# Mutating a nanobody against a bacterial dodecin domain

The target is a bacterial dodecin domain-containing protein, or one domain of it: MSVAKVIEISSESAKSFEDAVNSGIQQASKTVHGIRSAWVNGQQAIVDKDRVTRYRVDMKVSFVVD

The starting binder is a nanobody (VHH): QVQLVESGGGLVQAGGSLRLACIASGRTSSILTVAWFRQAPGKEREFVAAINLIGGSTYYGESVKGRFTISRDNAKNTVYLQMNRLKPEDTAVYFCAASTKYLLNPSRPEDYSFWGQGTQVTVSS

Predicted structure:
């Protein structure tokens, strides 16, 4: 019987929100196995000197454990 | 509620070593990231090191990389900071902090919800 669990992950990208999601899942997958889905529950643009310099996402990530 | 208690601080000569411990109690199963920050008088809090408790990924501030090692003992709900080749510039109050998030950028103090009271580390020349 598999049990689904949820953790919250905070990820950043210098490129875009889409890249923050993709790279965040890729990086997390090295240690969190069995990722099935991610719910993006927050997006934040980080501004420095009047420019967006980073894109942060907070995600609830669903994964399966045995 | 999570409580964090630091120990292991003290006075040490330059070049010496100390091992700090951060002991967690309460609802510790919700903790996913633990970090050490430090603050010298009159300065802002500086990121020292962090560990993600799923998988054990570790992160270090540039000023301590190669000299400090963060590790954990799950059986004791304890995270350690081994500090080697200490310099007078490492003198500070060292704080343990914890987050319920898996932080892929763990260097920001505002991402941590639980904080210890700090332990003094003094490095004499």
């Amino acid at each position: 019987m598999s049990v689904a669990k949820v953790i919250e992950i905070s990820s950043e990208s210098a490129k875009s929100f889409e890249d923050a999601v993709n790279s965040g899942i890729q990086q997390a997958s090295k240690t969190v196995h069995g990722i099935r889905s991610a719910w993006v529950n927050g997006q934040q643009a980080i501004v420095d000197k009047d420019r967006v310099t980073r894109y942060r996402v907070d995600m609830k990530v669903s994964f399966v454990v045995d | 509620q999570v409580q964090l208690v630091e120990s292991g601080g003290g006075l040490v000569q330059a070049g010496g070593s100390l091992r700090l411990a951060c002991i967690a109690s309460g609802r510790t199963s919700s903790i996913l990231t633990v970090a050490w920050f430090r603050q010298a008088p009159g300065k802002e809090r500086e990121f020292v090191a962090a560990i993600n408790l799923i998988g054990g990924s570790t992160y270090y501030g540039e000023s301590v990389k190669g000299r400090f090692t963060i590790s954990r003992d799950n059986a004791k709900n304890t995270v350690y900071l081994q500090m080697n080749r200490l310099k007078p510039e490492d003198t500070a109050v060292y704080f343990c902090a914890a987050s319920t998030k898996y932080l892929l950028n763990p260097s920001r103090p505002e991402d941590y919800s639980f904080w210890g009271q700090g332990t003094q580390v003094t490095v004499s020349s």

Residues are numbered sequentially along each chain, not by an antibody scheme. The target site comprises strand residues Ile7 to Glu12, Arg54, Arg56 and Asp58, helical Gly24, Gln27 and Thr31, and Val32 in a loop. The binder engages it mainly through CDR3, whose Tyr102 and Leu104 form backbone hydrogen bonds with the target's Glu8 and Ser10.

All structures and outcomes are computed rather than measured, so every verdict on binding is a prediction. Each design is built on and compared with the best so far, called the working design.

## 1. N105Y

According to the prediction, N105Y binds better than the starting nanobody, and it becomes the working design. In CDR3, Asn105 packs against the target's Glu12 and hydrogen-bonds to it. Tyrosine gives up that bond but lies against both Ser11 and Glu12, suggesting that broader coverage of the strand is worth more.

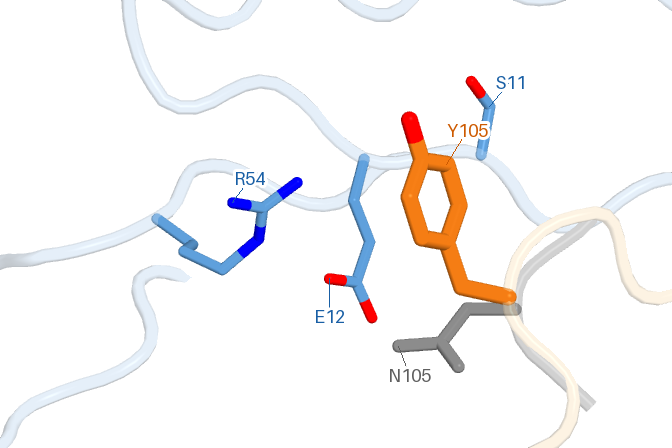
N105Y beside target Ser11, Glu12 and Arg54, with the old side chain gray, the new one orange and the target's residues blue. Dashes in these pictures mark polar contacts in a single prediction; the text counts only contacts that most of the models share.

## 2. L104M

With L104M, modelled binding is weaker, and leucine stays. Leu104 fits between the target's strand (Ile9, Ser11) and helix (Gly24, Gln27). Methionine keeps these contacts and the backbone bond to Ser10, and adds packing on Ser10 and Ala28, so the contacts alone do not explain the decline.

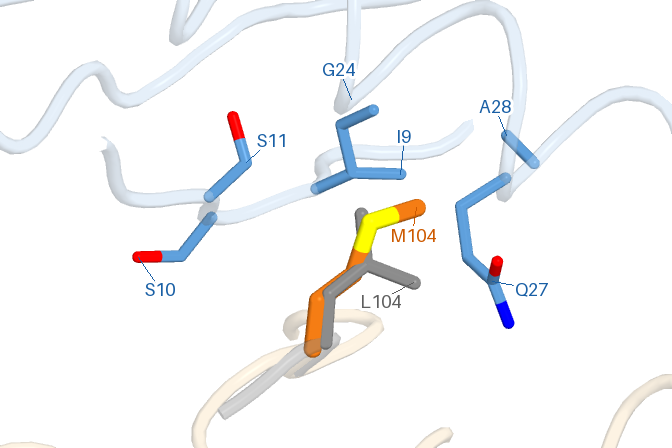
L104M among target Ile9, Ser10, Ser11, Gly24, Gln27 and Ala28.

## 3. L103P

Between L103P and the working design, the predicted advantage lies heavily with the working design. Leu103 only grazes the target's Ser10, yet the proline variant yields no reliable bound structure. Proline restricts the backbone and might disturb the hydrogen-bonding residues on either side, though this cannot be confirmed.

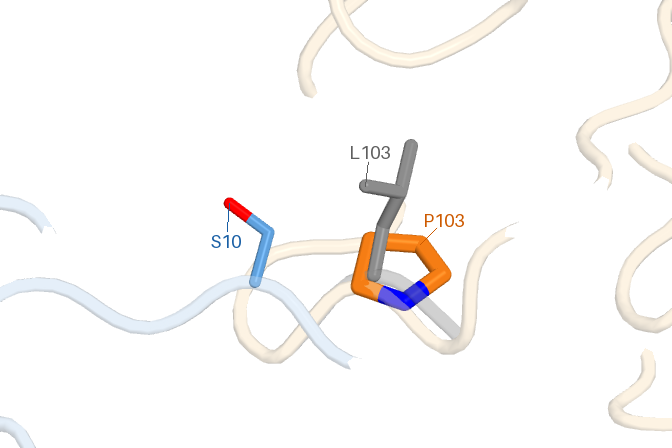
L103P near target Ser10.

## 4. L104Y

L104Y is an expected downgrade to binding and is set aside. Tyrosine hydrogen-bonds to the backbone of the target's Ala28 but loses leucine's packing on Ser11 and Gly24. The binder's Ile54, in CDR2, also shifts from Ile7 to Thr31. The ring may fit poorly between strand and helix.

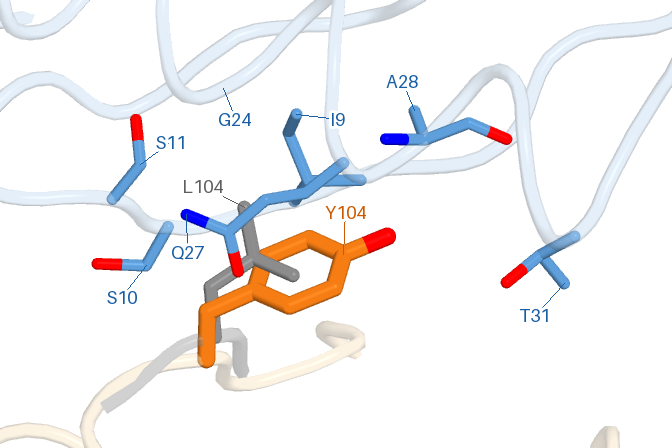
L104Y with target Ile9, Ser11, Gly24, Gln27, Ala28 and Thr31.

## 5. D111L

D111L gives a binder computed to be tighter, and the mutation is carried forward. Asp111 in CDR3 forms a salt bridge with the target's Arg56. Leucine packs against that arginine instead, while the binder's neighbouring Glu110 takes over the salt bridge. The interface thus appears to gain packing without sacrificing the charge pair.

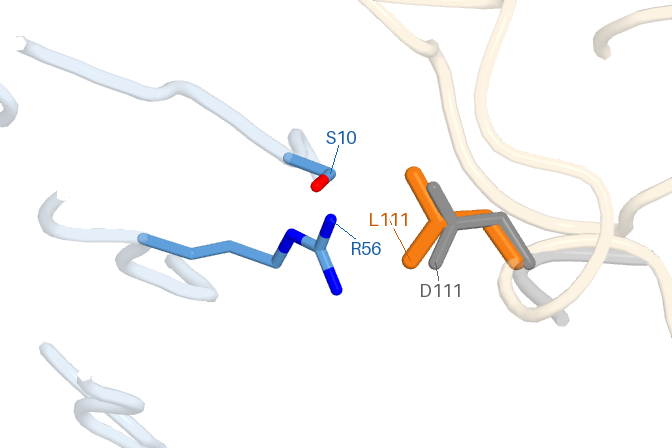
D111L beside target Ser10 and Arg56.

## 6. Y105R

The prediction has Y105R binding less well than the working design, which keeps its tyrosine. Arginine packs on the target's Glu12 but forms no salt bridge with it, despite the opposite charge, and loses Ser11. As with the original asparagine, reaching only one of the two residues seems less favourable.

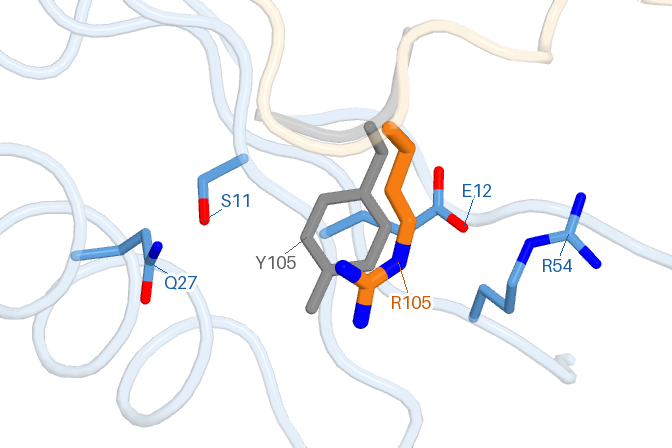
Y105R with target Ser11, Glu12, Gln27 and Arg54.

## 7. Y102R

Modelled binding is far weaker with Y102R, and the mutation is discarded. Arginine preserves the backbone bonds, the packing on the target's Ile9 and a hydrogen bond to Thr31. It loses Ile7, however, and the binder's Leu104 slips off Ser11. Placing a charge against this largely nonpolar patch is a plausible cost.

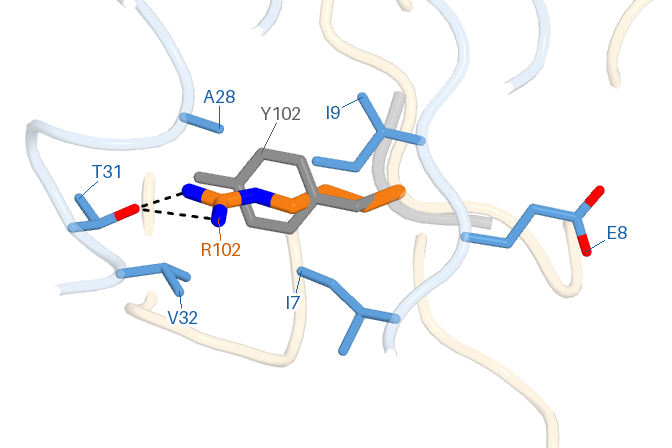
Y102R with target Ile7, Glu8, Ile9, Thr31 and Val32.

## 8. L103Y

Set against L103Y, the working design holds a large predicted advantage. Leucine's marginal contact with the target's Ser10 gives way to a complex that cannot be placed with confidence. Tyrosine lacks proline's backbone restriction, so the sensitivity of this position probably extends to the side chain itself.

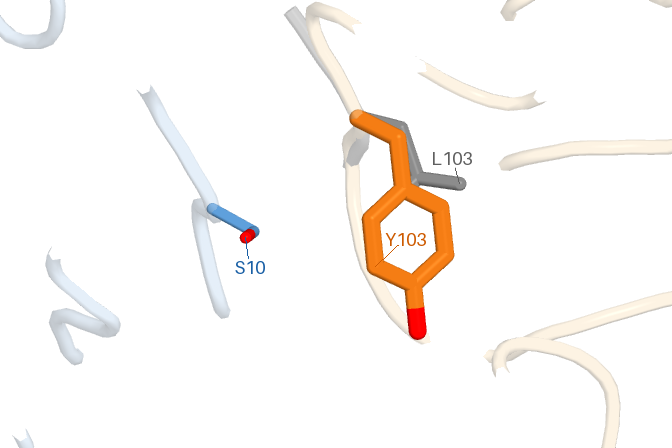
L103Y near target Ser10.

## 9. L104Y

Retested with Leu111 present, L104Y amounts to a large predicted downgrade. The ring packs on the target's Ala28 and bonds to its backbone, but again abandons Ser11 and Gly24. The binder's Ile54 and Tyr102 gain packing on Thr31, while Tyr105 loses Ser11. Added contact with the helix apparently cannot repay these losses.

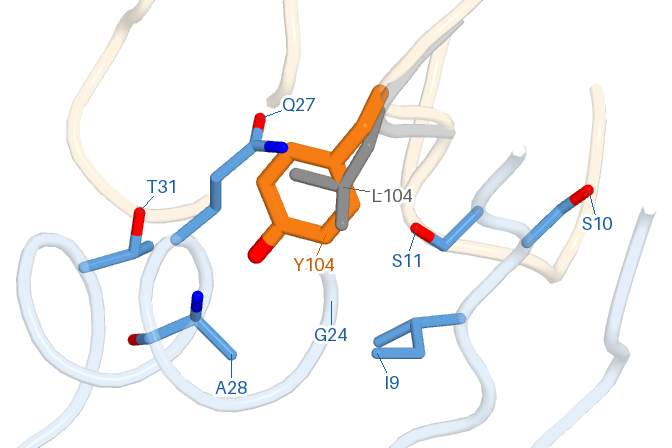
L104Y with target Ile9, Ser11, Gly24, Gln27, Ala28 and Thr31.

## 10. L103M

L103M yields a binder expected to be much looser, so leucine remains. Both side chains merely brush the target's Ser10, leaving the result unexplained by contacts. Since even this conservative mutation fares badly, Leu103 may help to hold CDR3 in shape.

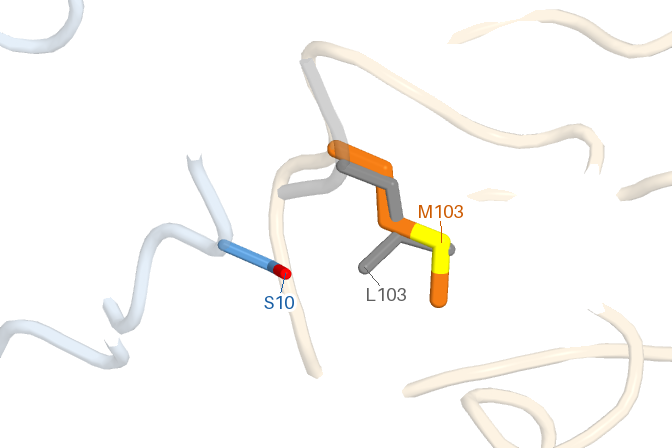
L103M near target Ser10.

## 11. L111K

L111K is predicted to bind worse than the working design and is not kept. Lysine gains a hydrogen bond to the target's Ser10 and a salt bridge with Asp58, but leaves Arg56, and the binder's Arg108 stops packing on Glu12. The lost packing may outweigh the new polar bonds, which must compete with water.

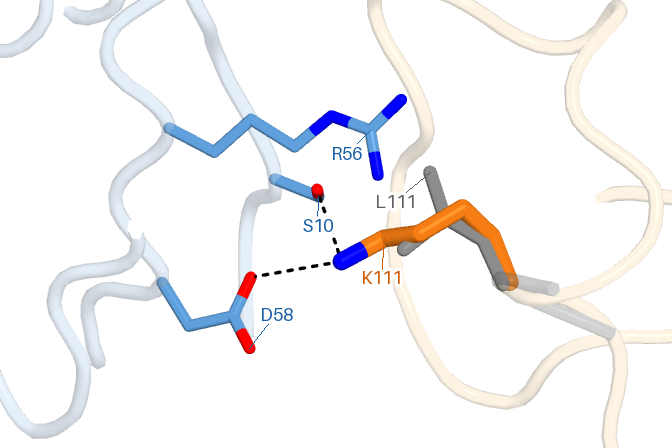
L111K with target Ser10, Arg56 and Asp58.

## 12. I54M/L111P

For I54M/L111P, computed binding falls far below that of the working design, and both mutations are dropped. The binder's Met54 retains the target's Ile7 and adds Val32, and Tyr102 gains packing on Thr31, but Pro111 scarcely reaches Arg56. Losing that packing is a plausible cause, although neither mutation is tested alone.

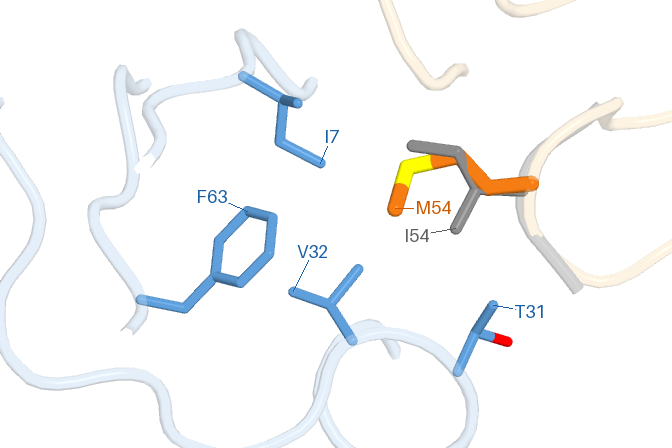
I54M with target Ile7, Thr31, Val32 and Phe63.

## 13. L32T/Y105W

Comparing L32T/Y105W with the working design, the prediction strongly favours the working design. In CDR1, Leu32 rests on the target's Ile7, whereas the smaller, polar threonine makes no lasting contact. Trp105 packs on Glu12 and bonds to its backbone but loses Ser11. Either loss, or both, could be responsible.

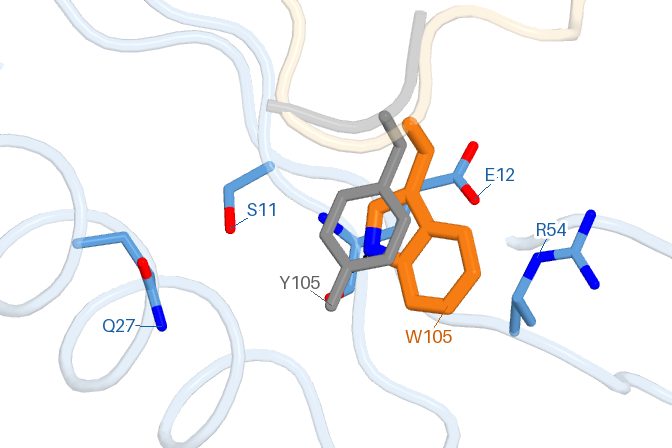
Y105W with target Ser11, Glu12, Gln27 and Arg54.

## 14. K101H

K101H counts as a downgrade in predicted binding, and lysine is retained. Lys101 in CDR3 packs on and forms salt bridges with the target's Glu8 and Asp58. Histidine, shorter and mostly neutral, offers hydrogen bonds instead and packs only on Glu8. This acidic pair seems to prefer a long, positively charged partner.

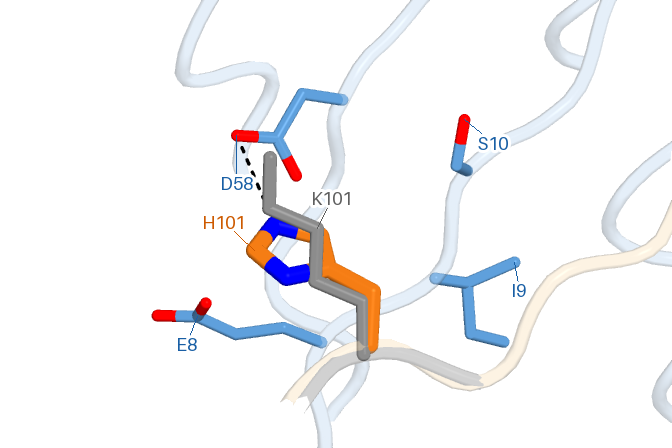
K101H with target Glu8, Ile9, Ser10 and Asp58.

## 15. Y102M/R108Y

Y102M/R108Y produces a binder expected to be tighter and becomes the working design. Met102 keeps the backbone bonds and the target's Ile9 but gives up Ile7 and the hydrogen bond to Thr31. Arg108 pairs with Glu12 but sits near the target's like-charged Arg54 and Arg56; tyrosine packs on all three and hydrogen-bonds to Glu12 and Arg54. Relief of repulsion is a reasonable inference, but neither mutation can be credited separately.

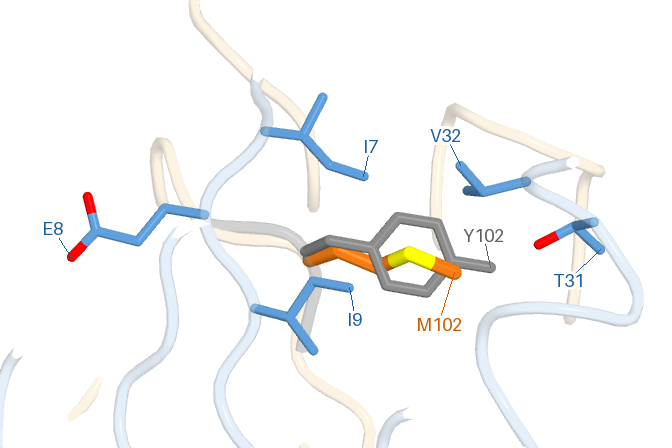
Y102M with target Ile7, Glu8, Ile9, Thr31 and Val32.

## 16. L103V/Y105F

According to the prediction, L103V/Y105F binds worse, and neither mutation is kept. Val103 skims the target's Ser10 as leucine does, and Phe105 covers Ser11 and Glu12 as tyrosine does, so the contacts offer no explanation. Earlier results cast suspicion on position 103, but the missing tyrosine hydroxyl could also matter.

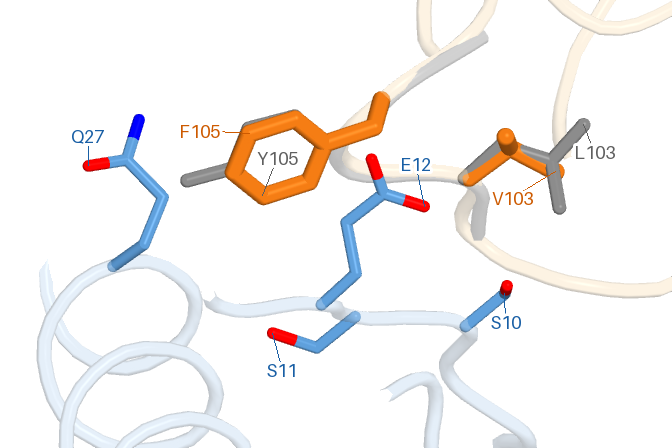
L103V/Y105F with target Ser10, Ser11, Glu12 and Gln27.

## 17. L104M

When L104M is revisited, modelled binding is about equal to that of the working design, which stays unchanged. Methionine exchanges the target's Ile9 and Gly24 for Ser10 and Ala28, while the binder's Met102 gains Val32. These changes may roughly cancel, and the earlier decline suggests that tolerance of methionine depends on its surroundings.

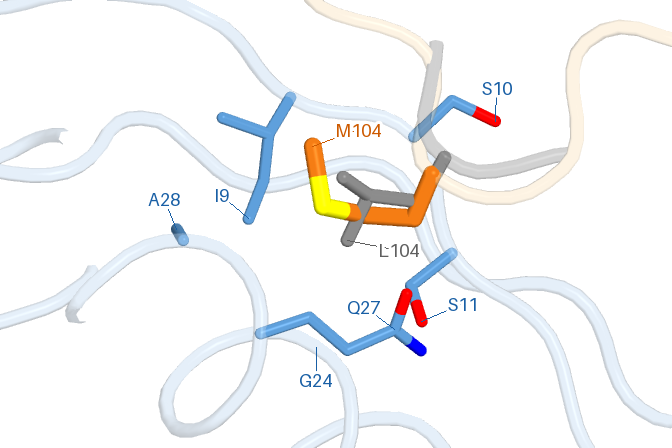
L104M among target Ile9, Ser10, Ser11, Gly24, Gln27 and Ala28.

## 18. L32F

Weighed against L32F, the working design has the predicted advantage. Phenylalanine packs on the target's Ile7 just as leucine does, and its extra bulk reaches no new partner. The contacts do not show why it fares worse.

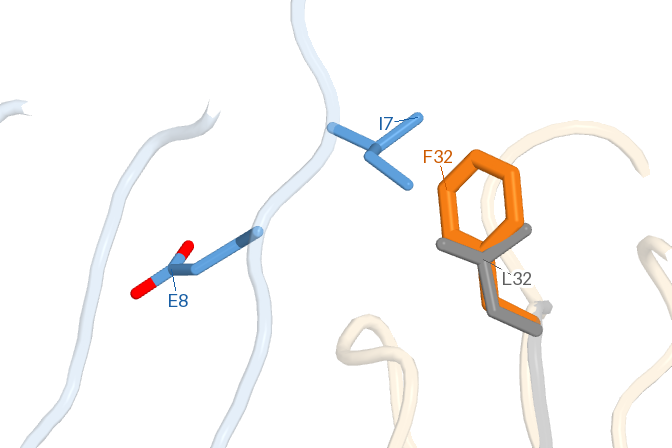
L32F beside target Ile7 and Glu8.

## 19. I54E

I54E represents an expected downgrade to binding and is not adopted. Glutamate leaves the target's Ile7 and only grazes Thr31, Val32 and Phe63. The binder's Met102 picks up Ile7, but Lys101 loses its salt bridge with Glu8. A carboxylate seems poorly suited to this mostly hydrophobic surface.

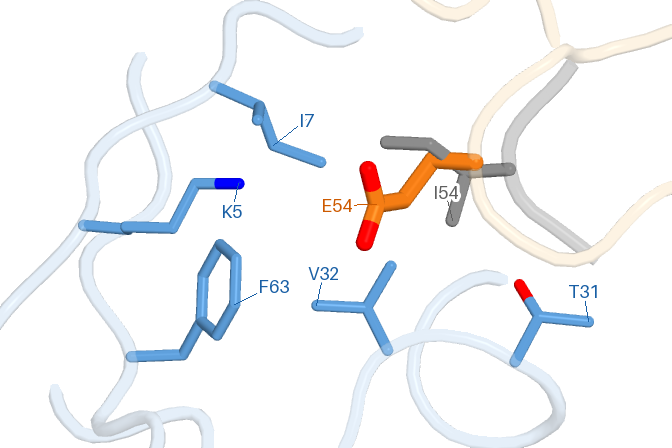
I54E with target Lys5, Ile7, Thr31, Val32 and Phe63.

## The best design and the target's preferences

The best design carries Y102M/N105Y/R108Y/D111L and is predicted to bind far better than the starting nanobody, although its modelled interface is only moderately confident.

Its sequence is: QVQLVESGGGLVQAGGSLRLACIASGRTSSILTVAWFRQAPGKEREFVAAINLIGGSTYYGESVKGRFTISRDNAKNTVYLQMNRLKPEDTAVYFCAASTKMLLYPSYPELYSFWGQGTQVTVSS

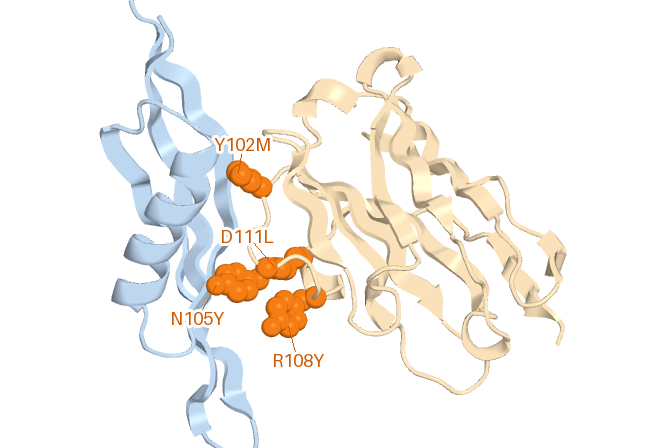
The final complex, with the target pale blue, the binder pale orange and the side chains that differ from the start as orange spheres.

The predictions favour a CDR3 held to the target's Glu8 and Ser10 by backbone bonds from positions 102 and 104. Position 102 suits an uncharged side chain on Ile9, either tyrosine or, alongside Tyr108, methionine. Leucine is preferred at 104, between strand and helix, where methionine at best ties. Leu103 is worth preserving despite its minimal contact, since every design that replaces it fares worse.

Around this core, the predictions favour lysine at 101 for the target's Glu8 and Asp58, and tyrosine at 105 across Ser11 and Glu12. The target's arginines appear best met by uncharged packing from Leu111 and Tyr108 (the latter tested only with Met102), with Glu110 supplying a salt bridge. The binder's aliphatic Leu32 and Ile54 cover Ile7.

The choices to avoid are charged residues at 54 and 102, positive ones at 105 and 111, and aromatic rings at 32 and 104. Against this target, a new polar bond is seldom predicted to repay the packing it displaces.